# Tuning a minibinder against an HK97 gp10 family phage protein

The starting design was a 91-residue minibinder that laid five β-strands against helical segments from the two ends of its target, an HK97 gp10 family phage protein from Actinomycetes.

Target sequence: MEFSVDQEALRLLARAMREESDGKQLRKDLAGDLREALGPARTAVRASIMGMSSAGMSTGPSLRKSVAQKVAIQVRMSGKATGATLRTRKTPNIRGFDNAPKRLNRRRGWRHPLWGDVERWVSQLGKPNWFDDPIRRGRAAYRDAVLAAMEKTAKRIKSRVG

Starting design: MKKRKKTVTAEVDSHDRLGPFFYVVALKLVESGKDAYLLYFQERRKGSKKPSWEVLLLVPGRLYYTKTDKEPRWRKKNGKLYIDVEIEVEE

Backbone model:
Amino acid sequence: MEFSVDQEALRLLARAMREESDGKQLRKDLAGDLREALGPARTAVRASIMGMSSAGMSTGPSLRKSVAQKVAIQVRMSGKATGATLRTRKTPNIRGFDNAPKRLNRRRGWRHPLWGDVERWVSQLGKPNWFDDPIRRGRAAYRDAVLAAMEKTAKRIKSRVG
Amino acid sequence: MKKRKKTVTAEVDSHDRLGPFFYVVALKLVESGKDAYLLYFQERRKGSKKPSWEVLLLVPGRLYYTKTDKEPRWRKKNGKLYIDVEIEVEE
């Protein structure tokens, strides 16, 4: 699951910074500003999964925490993957739940063996739209924060050349 | 969702070249009076038959990214410098 903003625009800004003699520092500053801009979105999404009901769950709070820790901000300033993205990572460290973020997004839940007991199966309820709901509610604010970071970078570029 | 192109006119406050084909321009938009930043790049010729431009216009609360075959047009009028630039907008 992913949330990204204005990837083509960020690619052009990254290219502009590569033309500058101080471009390395400008790219580092933009990357930091973008991580800051997406921080509230990451927090909201992590809070969403941490609010998942534990009723009927046998795995305890470690599943929610492990999934929350896999919500990451990825910032690239070069190449075709240039952009700023909030995304979910897979959970290969969770036995039987290689992609717990996606499974917890299912409307109907799923069955899995109780930890270490292949003779006992439990139904795990997730939280449908746990990633998309907080993003939808805050999309304008998160996009505005990214735009502010890009505008700040444009100002820095302009001031350095003139 | 339909996209169409329109021309944005702005007064140029200052401008510079970032490289041989890359420009940065500080603007005041004619329609709104708001400050904006324009970056535009002429695509380098590598067997291409005609030039193209990547345009990024940053205005308060919004950005426009456009690929266009229209070069941004610079004009001087009444001692002030203006630029016309094509952007894509969603209707």

Along the target's N-terminal helix, binder residues Phe22, Leu39, Phe41, Glu54, Leu56 and Tyr65 covered a stretch from Glu8 to Ala16. Binder residues Ser14, Asp16, Val24, Tyr37 and Leu58 faced the C-terminal helix, while Leu18 and Leu63 reached both.

All structures and outcomes here were computed rather than measured, with changes in binding reflecting how a structure prediction model scored each interface. Each design was made by mutating the best binder so far, called the parent, and was compared with it.

## 1. His15→Gln and Leu56→Ile

His15, on the binder's first strand, only grazed target Lys158, while Leu56, on the fourth, rested against target Ala9. Predicted affinity was lower with the pair, and the starting design remained the parent. The binder could not be placed reliably, leaving no contacts to explain the loss.

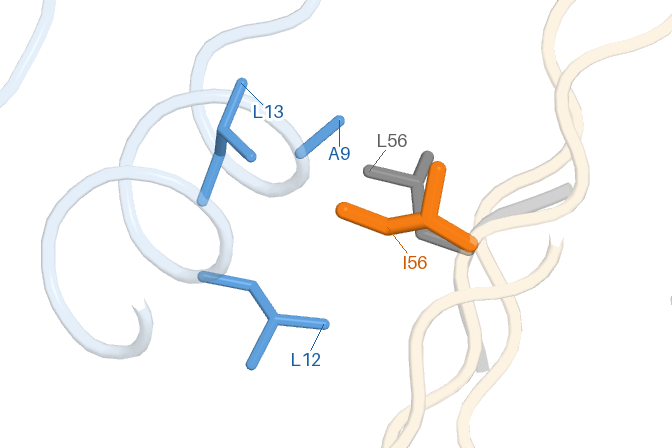
Leu56→Ile, with the old side chain in gray, the new one in orange, and target Ala9, Leu12 and Leu13 in blue. Each close-up shows one of several predicted models, with close polar atoms joined by dashes; some don't hold up in repeat predictions, and the text doesn't count them.

## 2. Asp16→Lys

Asp16, on the first strand, formed a salt bridge with target Lys158 and leaned on target Val161. Reversing its charge made the design far superior by the score, and it became the parent.

Lys16 formed a salt bridge with target Glu20, hydrogen-bonded to the backbone of target Ile157 and Arg160, and lay against target Lys158. Its long, positive side chain probably helped by tying the two target segments together, outweighing binder Leu18's lost contacts with target Glu20 and Val161.

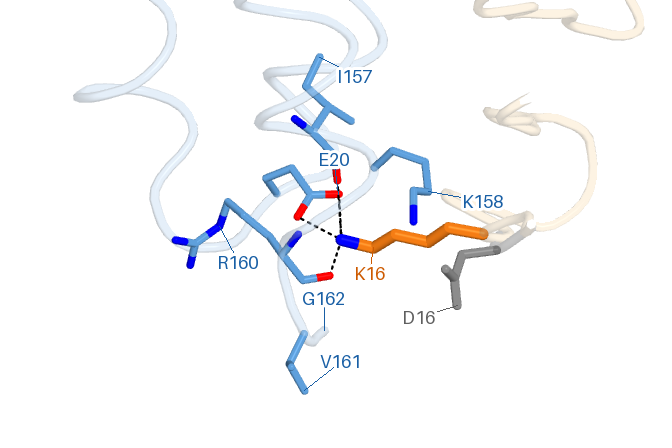
Asp16→Lys among target Glu20, Ile157, Lys158, Arg160 and Val161.

## 3. Tyr37→Lys

On the third strand, Tyr37 lay across target Glu151, Ala154, Lys155 and Lys158. Lysine here was predicted to be very harmful and was not kept. It hydrogen-bonded to the backbone of target Ala154 and Ile157, but the ring's broad packing disappeared, as did binder Lys16's bonds to the target backbone. A flexible, charged chain seemed a poor substitute for an aromatic surface.

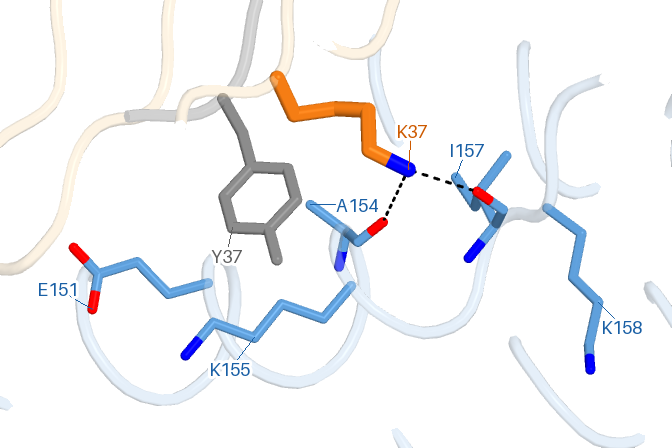
Tyr37→Lys beside target Glu151, Ala154, Lys155, Ile157 and Lys158.

## 4. Lys16→Ser and Tyr37→Gln

Lys16 linked target Glu20 to the C-terminal helix, whose side Tyr37 covered. With both replaced, predicted affinity was much lower, and the parent stood. Ser16 hydrogen-bonded to target Lys158 and the backbone of Val161 and Gly162, while Gln37 touched only target Lys155. Losing either the salt bridge or the ring's packing could have been responsible.

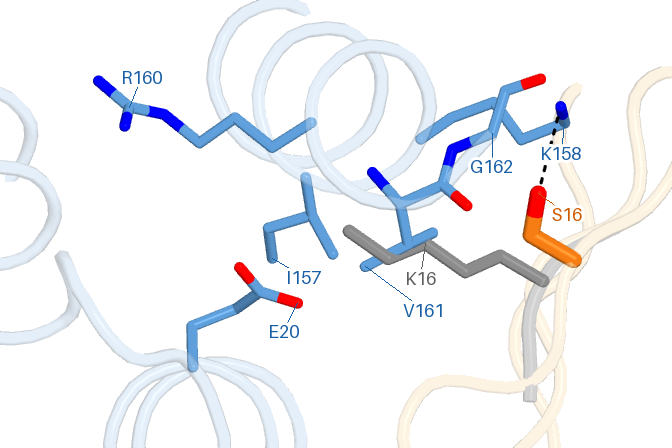
Lys16→Ser near target Glu20, Lys158, Val161 and Gly162.

## 5. Ser14→Arg

Ser14, on the first strand, made a hydrogen bond with target Lys158. The arginine design was far inferior by the score and was set aside. Arg14 lay against target Gly162 instead, and binder Lys16 and Leu18 both lost contact with target Ile157. The bulky side chain may have unsettled its neighbours, a cost that a new salt bridge between binder Glu54 and target Arg11 did not offset.

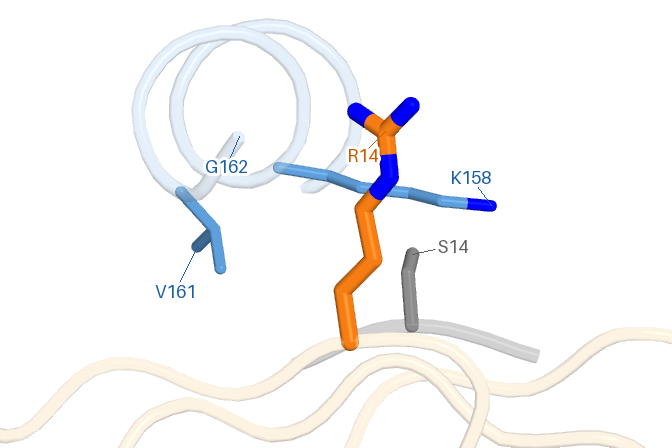
Ser14→Arg with target Lys158, Val161 and Gly162.

## 6. Leu39→His

Leu39, on the third strand, made only glancing contact with target Leu12, Leu13, Ala16 and Ala154. Histidine was expected to hurt binding badly, so leucine stayed. No dependable binding arrangement emerged. Those target neighbours are all nonpolar, suggesting that a polar ring would have been buried without good hydrogen-bond partners.

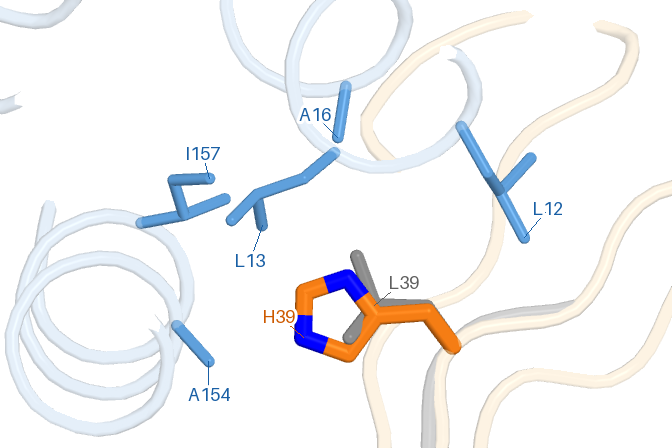
Leu39→His, laid onto the parent's pose, with target Leu12, Leu13, Ala16, Ala154 and Ile157.

## 7. Glu54→Phe

Glu54, on the fourth strand, sat against target Leu12. Phenylalanine gave much lower predicted affinity and was dropped. The modelled complex was too uncertain to interpret. Although a ring might seem a natural partner for leucine, target Arg11 and Arg15 lay nearby and may have favored an acidic side chain.

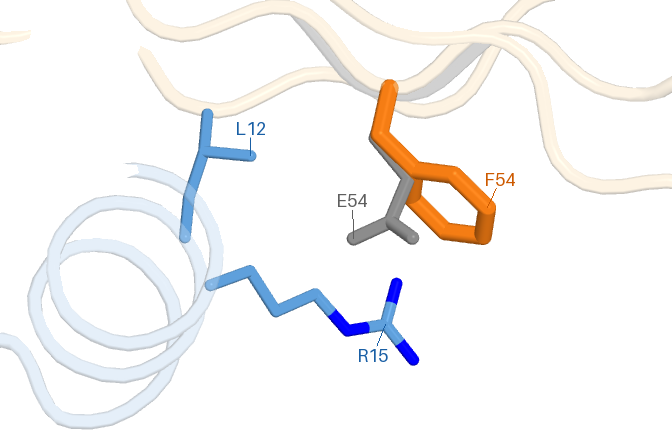
Glu54→Phe beside target Leu12 and Arg15.

## 8. Glu54→Lys

The same glutamate, resting on target Leu12, was next given the opposite charge. This design was inferior by the score, and the parent was retained. Lys54 only brushed target Leu12. Both replacements fit a preference for negative charge near the target's arginines, with flexible lysine perhaps easier to accommodate than a rigid ring.

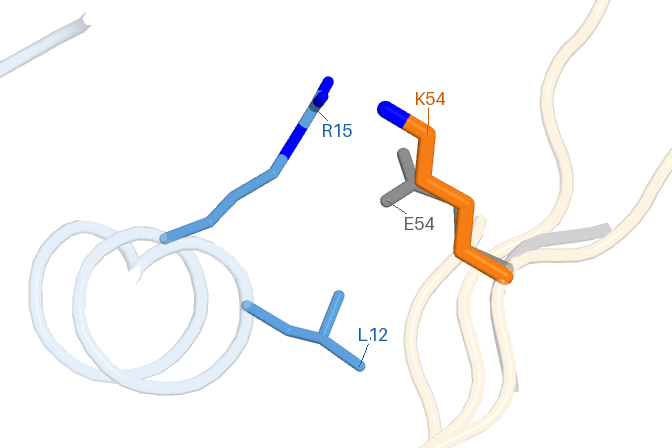
Glu54→Lys beside target Leu12 and Arg15.

## 9. Tyr37→Lys and Leu56→Arg

Tyr37 covered the target helix around Ala154, and Leu56 met target Ala9. Placing positive charges at both sites was predicted to be very harmful, and neither was kept. The binder's position was uncertain. Lys37 had already caused a large predicted loss alone, so the effect of Arg56 could not be separated.

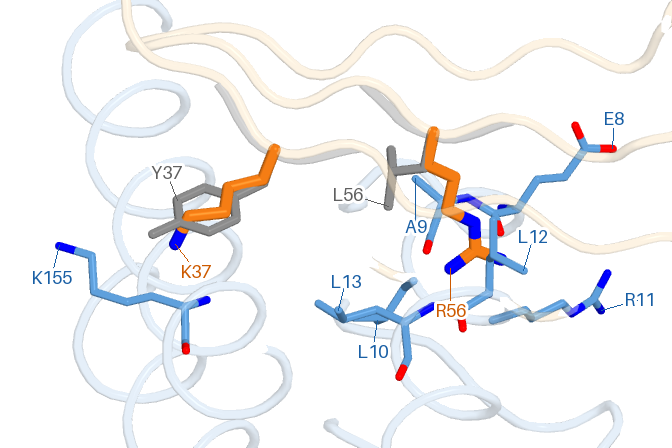
Tyr37→Lys and Leu56→Arg, laid onto the parent's pose, with target Glu8 through Leu13 and Lys155.

## 10. Leu56→Phe and Tyr65→Met

Leu56 and the fifth strand's Tyr65 both touched target Ala9, and the tyrosine also reached target Glu8. Predicted affinity fell sharply, leaving the parent in place. There was no trustworthy geometry to show why. Crowding by phenylalanine and loss of the tyrosine ring were both plausible causes.

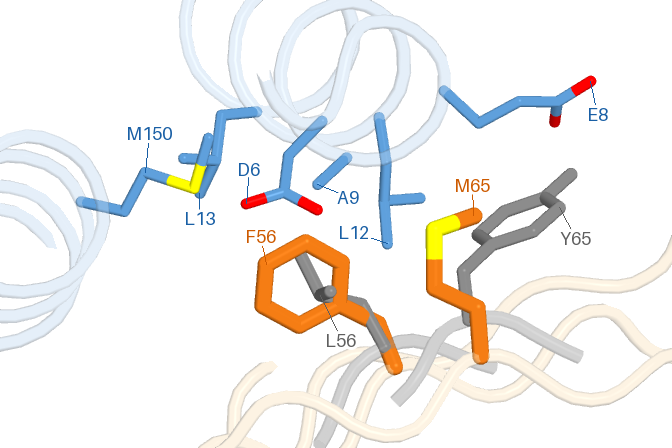
Leu56→Phe and Tyr65→Met near target Asp6, Glu8, Ala9, Leu12, Leu13 and Met150.

## 11. Lys16→Asn and Leu18→Asp

Lys16 paired with target Glu20, while Leu18, on the same strand, nestled among target Ala16, Glu19 and Ile157. The double mutant was far inferior by the score and was discarded. It could not be positioned with confidence. The pair removed a positive charge and added a negative one near two target glutamates, which probably made a poor electrostatic match.

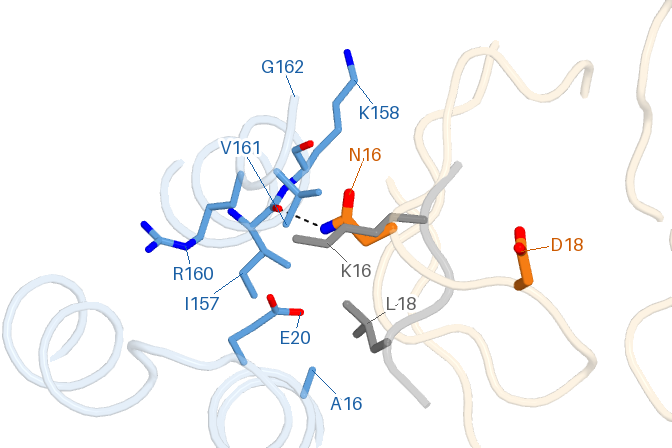
Lys16→Asn and Leu18→Asp with target Ala16, Glu20, Ile157 and Lys158.

## 12. Phe22→Leu and Leu63→Phe

Phe22, on the second strand, covered target Leu12, Arg15 and Ala16. Leu63, on the fifth, met target Ala9, Leu147 and Met150. Exchanging their side chains was expected to hurt, and the parent was unchanged.

Leu22 no longer reached target Leu12, though binder Leu39 now pressed against it. Phe63 traded target Ala9 for Asp6. Both sites stayed hydrophobic, so the likely problem was shape at one or both.

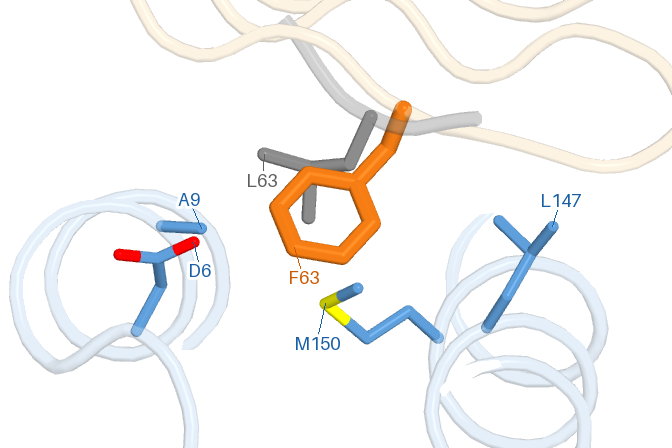
Leu63→Phe among target Asp6, Ala9, Leu147 and Met150.

## 13. Leu18→Val and Leu39→Pro

Leu18 spanned target Ala16, Glu19 and Ile157, and Leu39 sat loosely over the nonpolar patch around target Leu13. Predicted affinity was lower, so both leucines stayed. Val18 retained only target Glu19, and Pro39 scarcely reached target Leu12. Shorter side chains probably thinned the packing, and proline, which lacks a backbone NH, may also have disturbed the strand.

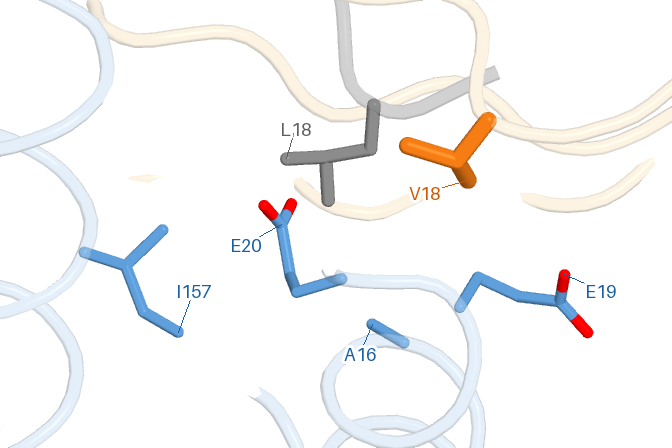
Leu18→Val with target Ala16, Glu19, Glu20 and Ile157.

## 14. Lys16→Ser

This mutation from design 4 was now made alone, replacing the lysine that joined target Glu20 to the backbone of Ile157 and Arg160. It was predicted to be very harmful and was not adopted.

Ser16 hydrogen-bonded to target Lys158 and the Gly162 backbone and touched target Val161. Like the original aspartate, it engaged only the target's C-terminal end, supporting the idea that lysine's advantage lay in also reaching target Glu20.

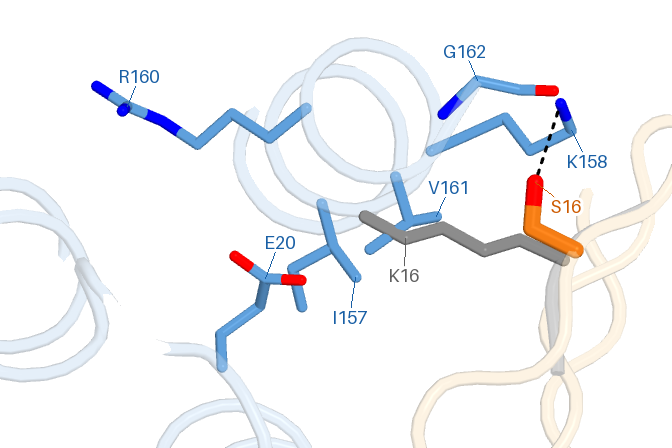
Lys16→Ser with target Glu20, Ile157, Lys158, Arg160, Val161 and Gly162.

## 15. Lys16→Leu and Tyr65→His

Lys16 held the salt bridge to target Glu20, and Tyr65 lay on target Glu8 and Ala9. By the score, this design was far inferior to the parent, which was kept. No reliable placement was found. Leucine cannot make lysine's polar contacts, which could account for the loss, but His65 may have contributed.

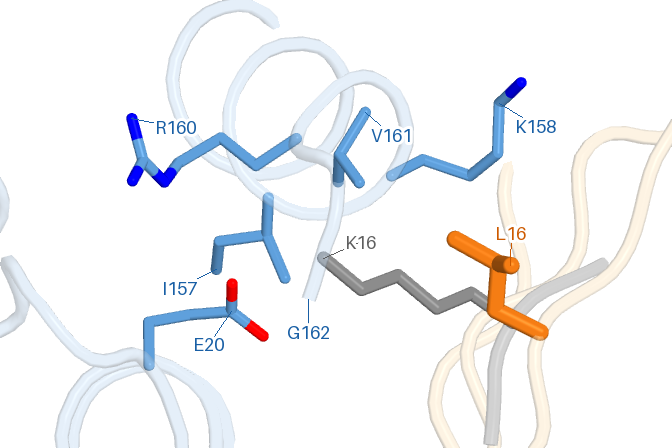
Lys16→Leu, laid onto the parent's pose, near target Glu20, Ile157, Lys158 and Arg160.

## 16. Phe22→Ile

Phe22 spread its ring over target Leu12, Arg15 and Ala16. Isoleucine lowered predicted affinity and was not carried forward. It touched target Glu19 instead, and new polar contacts from binder Glu54 and Tyr65 to target Arg11 did not compensate. Like leucine earlier, it missed target Leu12, suggesting that this site favored the ring's reach.

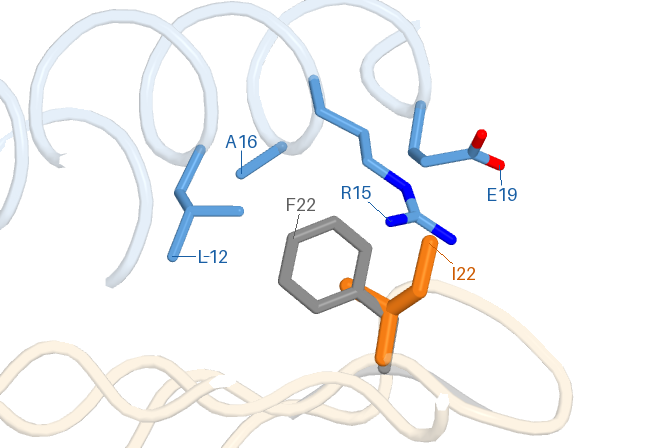
Phe22→Ile beside target Leu12, Arg15, Ala16 and Glu19.

## 17. Gly19→Lys and Tyr37→Phe

Gly19, on the first strand, had only faint contact with target Glu19, while Tyr37 covered target Glu151, Ala154, Lys155 and Lys158. Together the mutations were predicted to be helpful, and both were kept.

Lys19 formed a salt bridge with target Glu19, despite lying near the like charge of target Arg15. Phe37 settled against target Ala154, Ile157 and Lys158, and binder Val24 gained contact with target Ile157 and Val161, although binder Ser14 and Lys16 lost hydrogen bonds. The new charge pair, the rearranged packing or both may explain the gain, as neither mutation was tested alone.

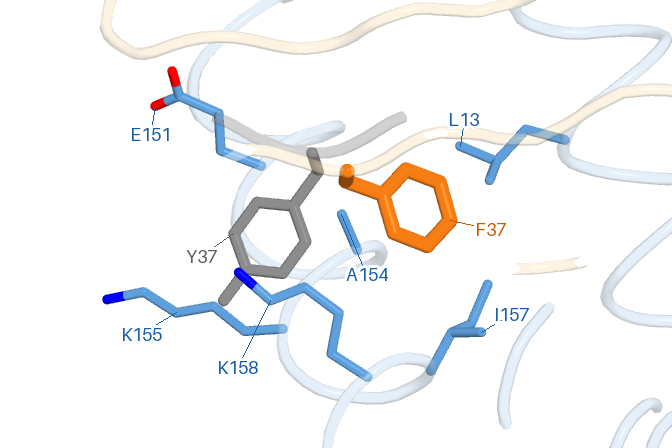
Tyr37→Phe among target Leu13, Glu151, Ala154, Lys155, Ile157 and Lys158.

## What this target wants from a binder

Design 17 was the best overall, carrying Asp16→Lys, Gly19→Lys and Tyr37→Phe. It was far superior to the start by the score, and its interface was predicted with confidence.

Final design: MKKRKKTVTAEVDSHKRLKPFFYVVALKLVESGKDAFLLYFQERRKGSKKPSWEVLLLVPGRLYYTKTDKEPRWRKKNGKLYIDVEIEVEE

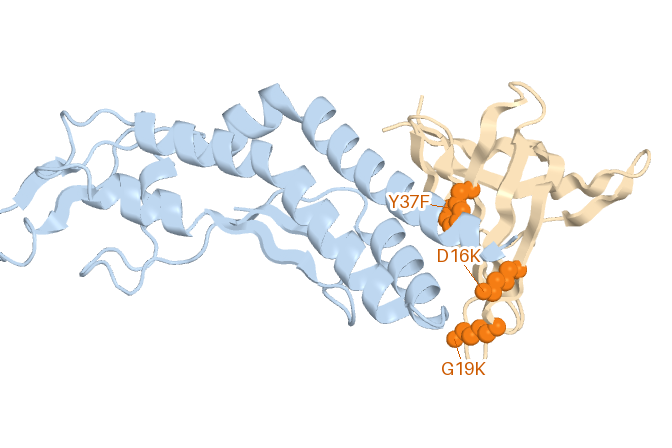
The final complex, with the target in pale blue, the binder in pale orange, and side chains that differ from the start as orange spheres.

The predictions favored a hydrophobic sheet face bordered by complementary charges. The clearest preference was for lysine at binder position 16, within reach of target Glu20. Glutamate was preferred at binder position 54, where it finally paired with target Arg11 and Arg15. Binder Lys19, opposite target Glu19, was supported only in combination with Phe37.

For packing, the predictions favored aromatic rings at binder positions 22 and 37 and leucine at 39, with small serine preferred over arginine at 14. Keeping binder Leu18, Leu56, Leu63 and Tyr65 also looked sensible, though these were changed only in pairs. The predictions argued against polar or charged side chains in the nonpolar centre, smaller replacements for the rings, and giving up the positive charge that reached target Glu20.